The target was the Tat (twin-arginine translocation) pathway signal sequence protein from Halarchaeum, possibly a single domain of it.

Target sequence: MDRRTFLARGAGLAGLCGLAGCLGASADAAPVLVASSDVDFDDAGALVVEAVVSNVEPDPYAATVVFGPEIDGGTRERTADVTLDPNSTRVVRATYDDVRRADAPSVTPHVSLRDVRRVRGQ

Starting nanobody (VHH), numbered sequentially along the chain: QLQLVESGGGLVQAGGSMRLSCAASGSINFFKFGWHRQAPGKQRELVAAIGLEGTTYDDSVKGRFTISRDNTKNTVYLQMNSLKVEDTAVYYCARLGFSSGSVKYWGQGTQVTVSS

Computed backbone of the complex, before any changes:
């Protein structure tokens, strides 16, 4: 089997995710992807959810980054609209000022994309 | 769950050079890493960091130390040149968090001893 370029293409850029793994589906060729996500608390003690988002295509794309961390069993959704230059990677963060390290919350990051579309400069 | 293993430490004469390596058990892509050191009787301090935005250095090592990474080998390096007796410390590799001074994972440390 093998077309590892099949779904998880990890385009070159994904090349950080596996340079060999260029896309092929979802459309097959997911032009924008969440390369990694993580959570931590900032200097003020507020929760930060971080997403590394990559555009693996030669065209500019826009997308909505959906931060949906589960915090103590409940989801707290936020969104950010981003544009991504061709073949670029961008770090996007959401800060939850009311979610405090001192309260020892249980946090699971969930980050996804919606409304991914090719654009000219937006 | 990420494991960091340092190597390359030892004894070196003042003025000499040494390269430390930090092998990670998984991918280091996109993450920020640092080298910290702890001299006898002192607090552990960050001496160099590397992330997507670039590198930073403590003033005491700027121009002498260079942090770098090889993502294909999952390894972070610290090249130390023009070593001074004051550089004697245990050196720790660390994966850094988002806030100033935060560390998500520590390595075990490697001793660097600079003799005059």
């Amino acid at each position: 089997m093998d077309r590892r370029t099949f779904l998880a293409r990890g385009a070159g850029l994904a090349g950080l995710c596996g340079l060999a793994g260029c896309l092929g589906a979802s459309a097959d060729a997911a032009p924008v992807l969440v390369a990694s996500s993580d959570v931590d608390f900032d200097d003020a003690g507020a929760l930060v959810v971080e997403a590394v988002v990559s555009n693996v295509e030669p065209d500019p794309y826009a997308a909505t980054v959906v931060f949906g961390p589960e915090i103590d069993g409940g989801t707290r959704e936020r969104t950010a609209d981003v544009t991504l230059d061709p073949n670029s990677t961008r770090v996007v963060r959401a800060t939850y000022d009311d979610v405090r390290r001192a309260d020892a919350p249980s946090v699971t990051p969930h980050v996804s994309l919606r409304d991914v579309r090719r654009v000219r400069g937006q | 769950q990420l494991q960091l293993v340092e190597s390359g430490g030892g004894l070196v004469q003042a003025g000499g050079s040494m390269r430390l390596s930090c092998a990670a058990s998984g991918s280091i892509n996109f993450f920020k890493f640092g080298w910290h050191r702890q001299a006898p009787g002192k607090q552990r301090e960050l001496v160099a960091a590397i992330g997507l935005e670039g590198t930073t250095y403590d003033d005491s090592v700027k121009g002498r130390f260079t942090i770098s990474r090889d993502n294909t080998k999952n390894t972070v390096y610290l090249q130390m040149n023009s070593l001074k007796v004051e550089d004697t410390a245990v050196y720790y590799c660390a994966r850094l968090g988002f806030s100033s001074g935060s560390v998500k994972y520590w390595g075990q440390g490697t001793q660097v001893t600079v003799s005059s």

All structures and effects described here were computed, with each outcome decided by a prediction of the interface rather than by an experiment.

## Variant 1: N29I and F30Y

Together, the CDR1 mutations N29I and F30Y were predicted to impair binding. In the starting nanobody, F30 lay against target A35 and V52, while N29 had no stable partner. The variant could not be placed reliably on the target, and neither mutation could be blamed individually.

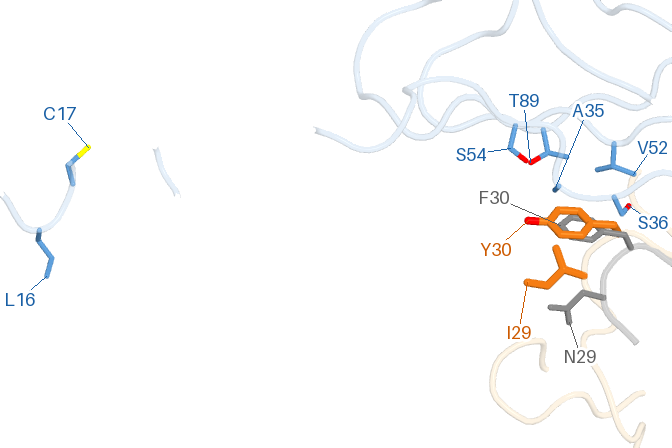
F30Y and N29I are shown with target A35, S36 and V52, with old side chains in gray, new ones in orange and target residues in blue. Each close-up shows one of several predicted models, with close polar atoms joined by dashes; a bond that most other predictions lack is treated as absent in the text.

## Variant 2: N29I

With N29I alone, computed binding again went down relative to the start. The binding orientation was uncertain, and since N29 had made no lasting contact, the contacts did not explain the loss.

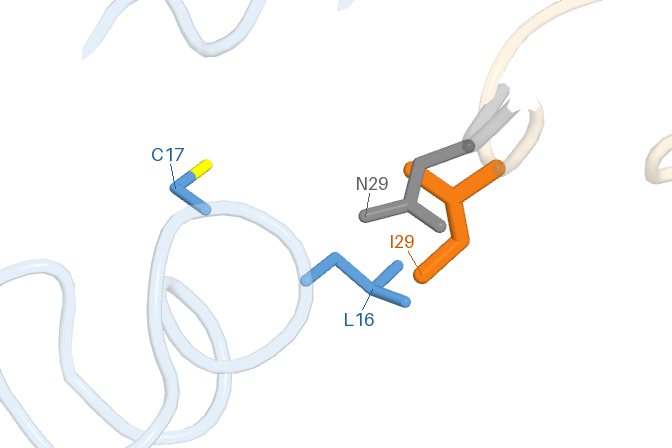
N29I is overlaid on the earlier pose, with target L16 and C17.

## Variant 3: L52Y, E53V, G54R and S102D

Predicted affinity fell when L52Y, E53V and G54R in CDR2 were combined with S102D in CDR3. Binder L52 had only grazed target V91, as had S102 at target D40; the other two had no steady partners. No reliable complex emerged. Added bulk in CDR2 or a carboxylate near target D40 may have been unfavorable.

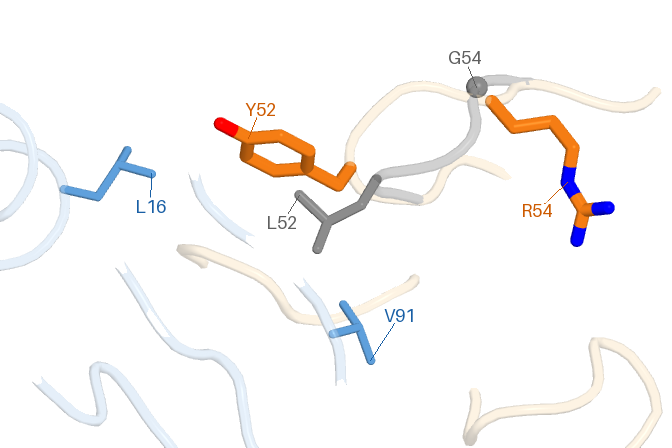
L52Y and G54R are superimposed on the earlier pose, with target L16 and V91.

## Variant 4: R95L

The CDR3 mutation R95L was predicted to diminish binding. R95 had formed a salt bridge with D38 on a target strand, and without it the nanobody had no well-defined placement. Leucine is shorter and uncharged, so the loss probably reflected the value of positive charge facing this acidic surface.

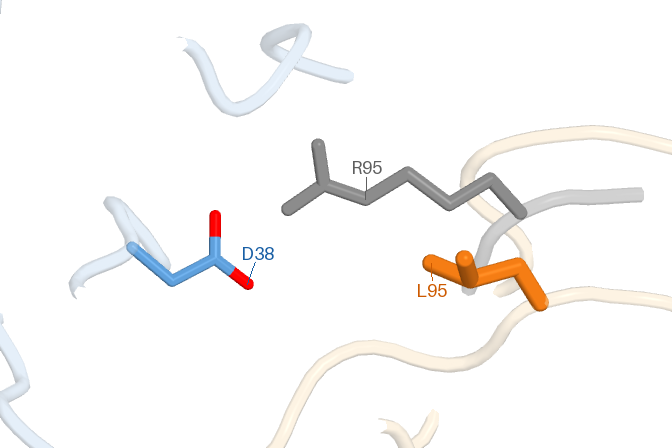
R95L is shown with target D38.

## Variant 5: F30L, G97Y, S99L and K104N

Combining F30L in CDR1 with G97Y, S99L and K104N in CDR3 was predicted to be damaging. Binder K104 had formed a salt bridge with target D38 and a hydrogen bond to the backbone of target V39. S99 had rested against target D42 and D43, and G97 had brushed target D40. The new arrangement was uncertain, but the lost charge, the missing ring at position 30 and larger side chains beside the aspartates were all plausible costs.

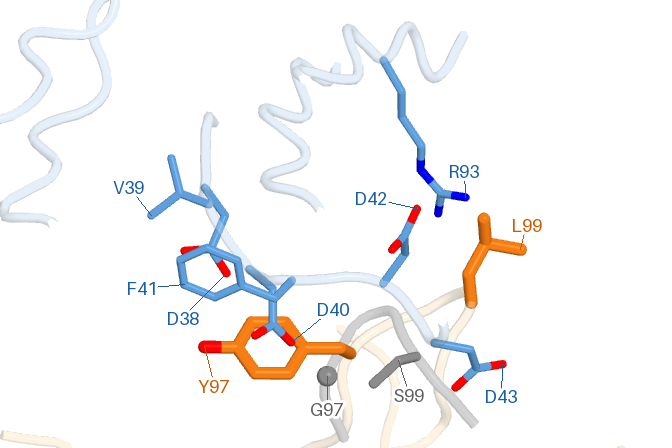
S99L and G97Y are overlaid on the earlier pose, with target D38 through D43.

## Variant 6: S99N and K104I

Computed binding went down with the CDR3 pair S99N and K104I, and no dependable geometry was obtained. Isoleucine cannot reproduce the lysine's salt bridge to target D38, which again suggested a role for charge. An effect of asparagine beside target D42 and D43 could not be excluded.

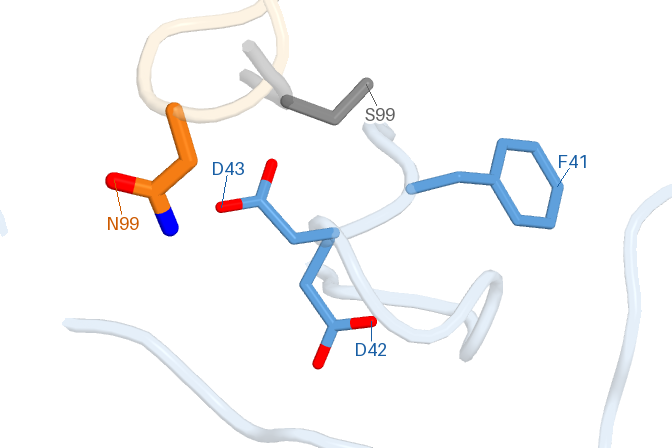
S99N is shown with target F41, D42 and D43.

## Variant 7: F30Y and S99A

F30Y with S99A was predicted to improve binding greatly. Binder Y30 kept the contacts with target A35 and V52 and added S36, while A99 still lay against target D42 and D43. Tyrosine retains a ring for the nonpolar residues and adds a polar tip that may suit the neighboring serine; the hydroxyl at position 99 appeared dispensable. Although their contributions were not separated, both mutations were carried forward in the best design so far.

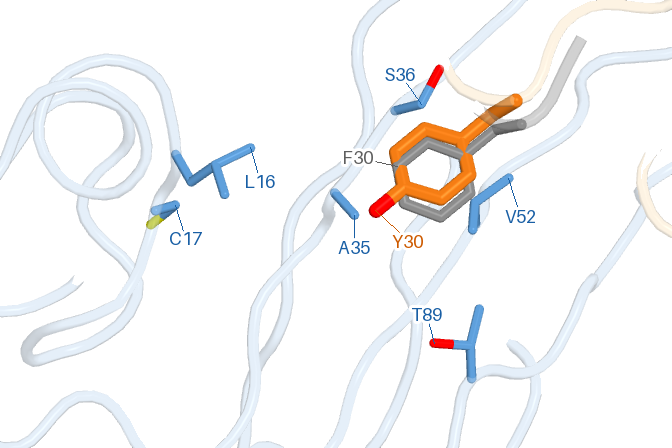
F30Y is shown with target A35, S36 and V52.

## Variant 8: Y30A, F31V, R95S and K104S

Predicted affinity fell sharply with Y30A, F31V, R95S and K104S. These removed the ring beside target A35, S36 and V52, the F31 ring that touched target D38, and both salt bridges to that aspartate. The variant had no credible placement, and so many simultaneous losses could not be apportioned.

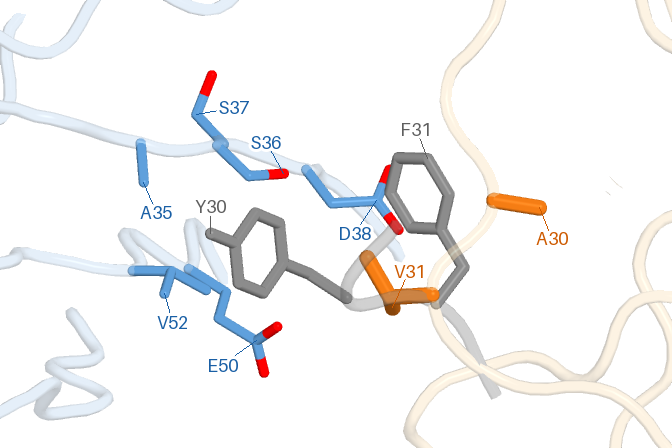
F31V and Y30A are laid onto the earlier pose, with target A35 through D38 and V52.

## Variant 9: F31E

In CDR1, F31E was predicted to be tolerated, leaving binding about the same. F31 had leaned on target D38, whereas E31 found no steady partner, suggesting that the aromatic contact contributed little. The best design so far remained variant 7.

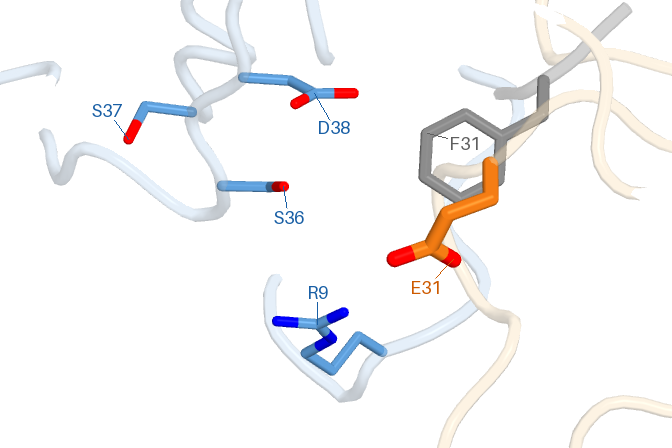
F31E is shown with target R9, S36, S37 and D38.

## Variant 10: Y30N, F31W, A99M and S100Y

The combination of Y30N, F31W, A99M and S100Y was predicted to impair binding severely. Binder A99 had sat against target D42 and D43, and S100 had made a backbone hydrogen bond to target D43. The new contacts could not be established. Larger side chains may have crowded this region, while asparagine at position 30 would offer little nonpolar surface to target A35 and V52.

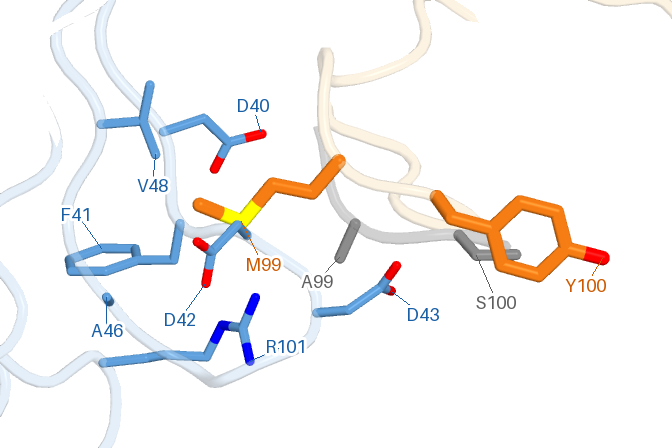
A99M and S100Y are overlaid on the earlier pose, with target D40 through D43.

## Variant 11: F31E, G54S, G101T and S102D

Computed binding went down steeply with F31E, G54S, G101T and S102D, which spanned all three CDRs. The complex was poorly defined, and lost contacts offered little explanation: F31E alone had been tolerated, and the other positions had no stable partners. Replacing the glycines may have restricted the loops, or binder D102 may have been repelled by the acidic surface.

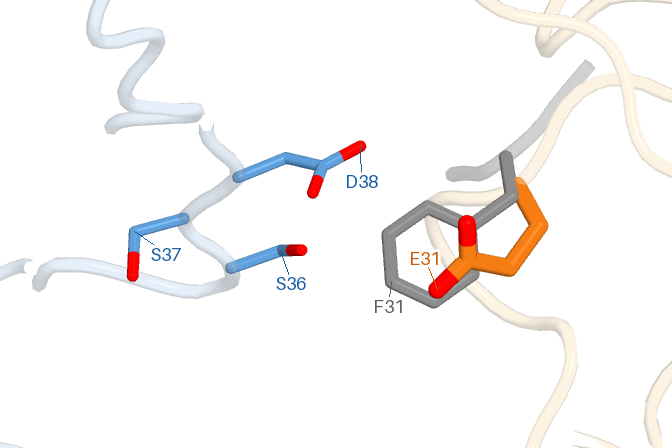
F31E is superimposed on the earlier pose, with target S36, S37 and D38.

## Variant 12: F98Y

The single CDR3 mutation F98Y was predicted to be highly damaging. F98 had nestled among target D38, V39, D40, V48 and E50. Y98 kept the backbone hydrogen bond to target D40 but lay against target D42, V48 and R93 as the nanobody shifted. Binder Y30 exchanged target S36 for T89, and F31 lost target D38. The site apparently could not accommodate an added hydroxyl in the original orientation.

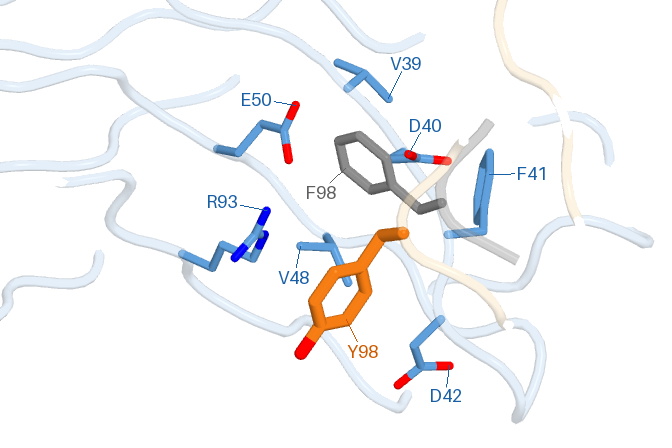
F98Y is shown with target D40, D42, V48, E50 and R93.

## Variant 13: Y30I

Y30I in CDR1 was predicted to diminish binding greatly. The tyrosine had covered target A35, S36 and V52, and its replacement left the nanobody's position unresolved. Hydrophobicity alone thus seemed insufficient, perhaps because a short, branched side chain cannot span this strand surface as a flat ring does.

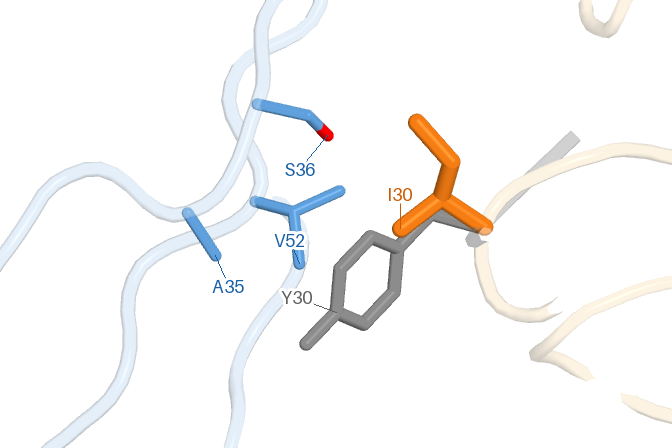
Y30I is shown with target A35, S36 and V52.

## Variant 14: N29I, F31E, F33M and G97A

Predicted affinity rose with N29I, F31E and F33M in CDR1 and G97A in CDR3. None of the new CDR1 residues held a steady contact, and A97, like the glycine, only skimmed target D40. The nanobody shifted, however: L52 settled against target V91, E53 formed a salt bridge with target R93, and F98 also reached that arginine. In exchange, A99 and S100 lost target D43, and K104 lost its hydrogen bond to target V39.

The benefit may therefore have been indirect, and no single mutation could be credited. N29I had been unfavorable alone, so its cost was either outweighed or dependent on context. All four were carried forward.

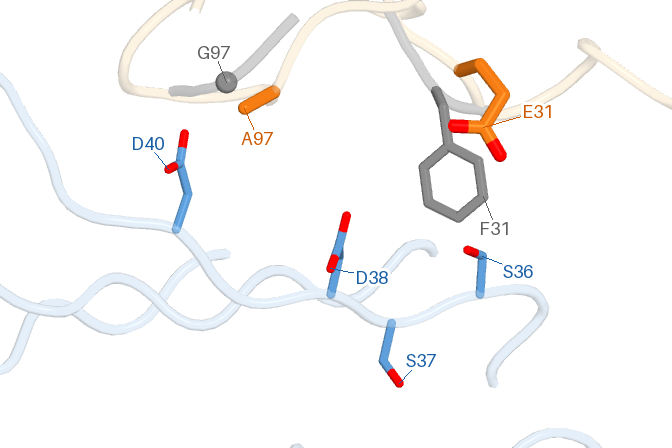
F31E and G97A are shown with target S36, S37, D38 and D40.

## Variant 15: G51S

The CDR2 mutation G51S was predicted to boost binding. Neither residue at this position engaged the target consistently. Elsewhere, binder Y30 gained a backbone hydrogen bond to target R3, while binder E53 came near the like-charged target E50. Serine may have acted by restricting the loop's conformation. This variant became the best design so far.

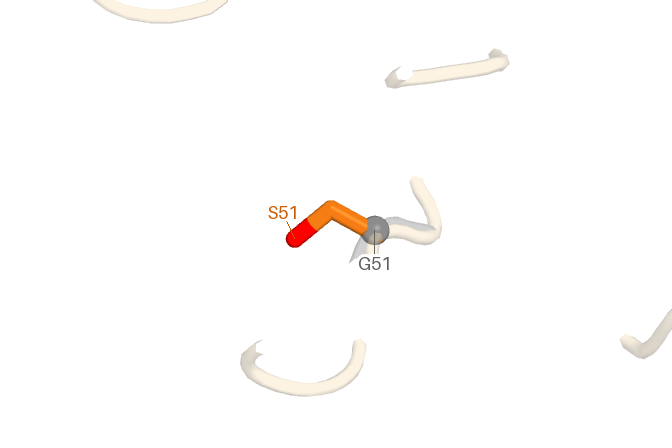
G51S is shown with the old binder laid onto the new pose and no target residue close enough to draw.

## Variant 16: E31L and E53D

Computed binding went down with E31L in CDR1 and E53D in CDR2. In the best design so far, E31 lay against target R3 and formed a salt bridge with it; L31 did neither. The shorter D53 kept the bridge to target R93 and stayed near target E50, but lost target V91.

Binder Y30, K104 and Y105 also lost hydrogen bonds to target R3, M1 and D2, respectively, although R95 regained its bridge to target D38. A looser hold on the target's N-terminus was a plausible cause, but the two mutations were not tested separately.

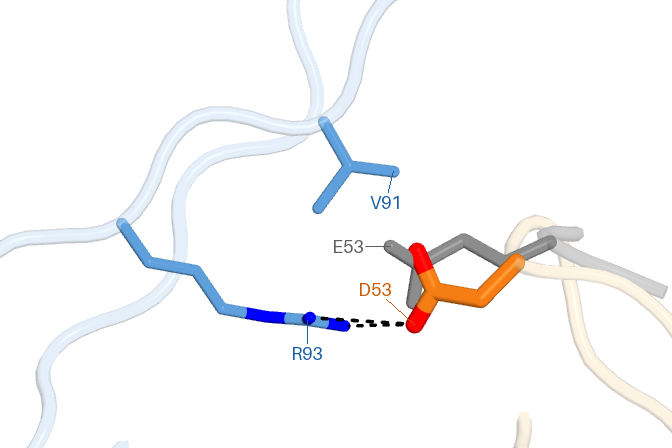
E53D is shown with target V91 and R93.

## Variant 17: Y30H, L52Y, F98Y and K104H

Y30H, L52Y, F98Y and K104H were together predicted to impair binding severely. All four altered interface residues, including L52, which had touched target V52 and V91, and no trustworthy arrangement resulted. F98Y had already been costly alone, and a mostly neutral histidine at position 104 would probably weaken the pairing with target D38.

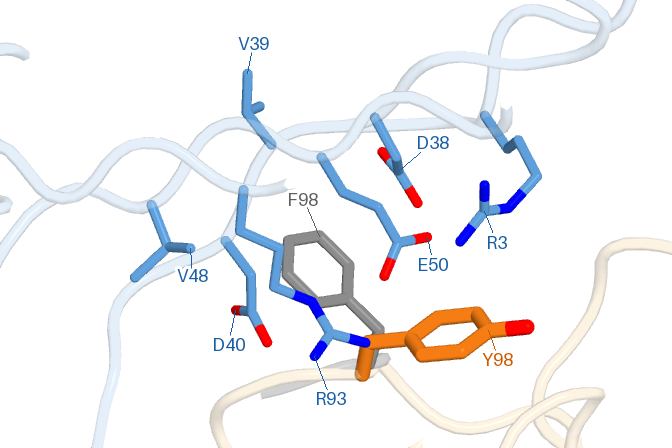
F98Y is overlaid on the earlier pose, with target D38, V39, D40, V48, E50 and R93.

## The resulting design and its interface

Variant 15 was the best overall, with predicted binding far above that of the start. It carried N29I, F30Y, F31E, F33M, G51S, G97A and S99A.

Final sequence: QLQLVESGGGLVQAGGSMRLSCAASGSIIYEKMGWHRQAPGKQRELVAAISLEGTTYDDSVKGRFTISRDNTKNTVYLQMNSLKVEDTAVYYCARLAFASGSVKYWGQGTQVTVSS

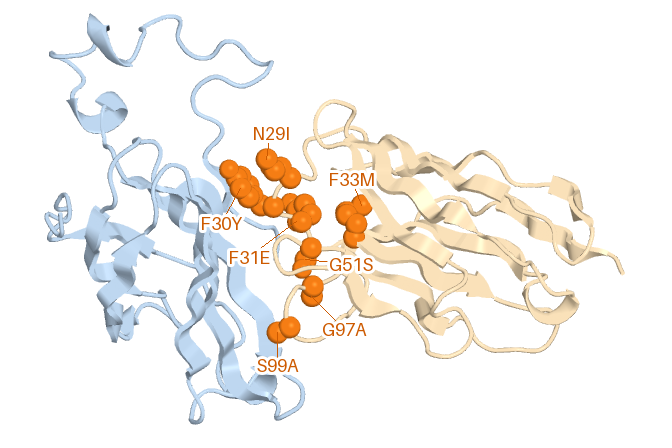
The final complex is shown with the target in pale blue, the binder in pale orange and side chains that differ from the start as orange spheres.

The predictions favored two aromatic anchors on the binder: tyrosine at position 30, against target T5, A35, S36 and V52, and phenylalanine at 98, against target D38, V39, D40, V48, E50 and R93. Around these they favored complementary charges, with binder R95 and K104 facing target D2 and D38, and binder E31 and E53 facing target R3 and R93. Binder L52 supplied nonpolar contact with target V52 and V91, the small A99 and S100 hydrogen-bonded to target D40, and Y105 did so to target D2.

The clearest changes to avoid were isoleucine in place of the ring at binder position 30, an added hydroxyl at 98 and loss of the positive charge at 95. On the weaker evidence of combined mutations, the predictions also favored keeping lysine at 104, avoiding aspartate at 102 and leaving positions 99 and 100 small.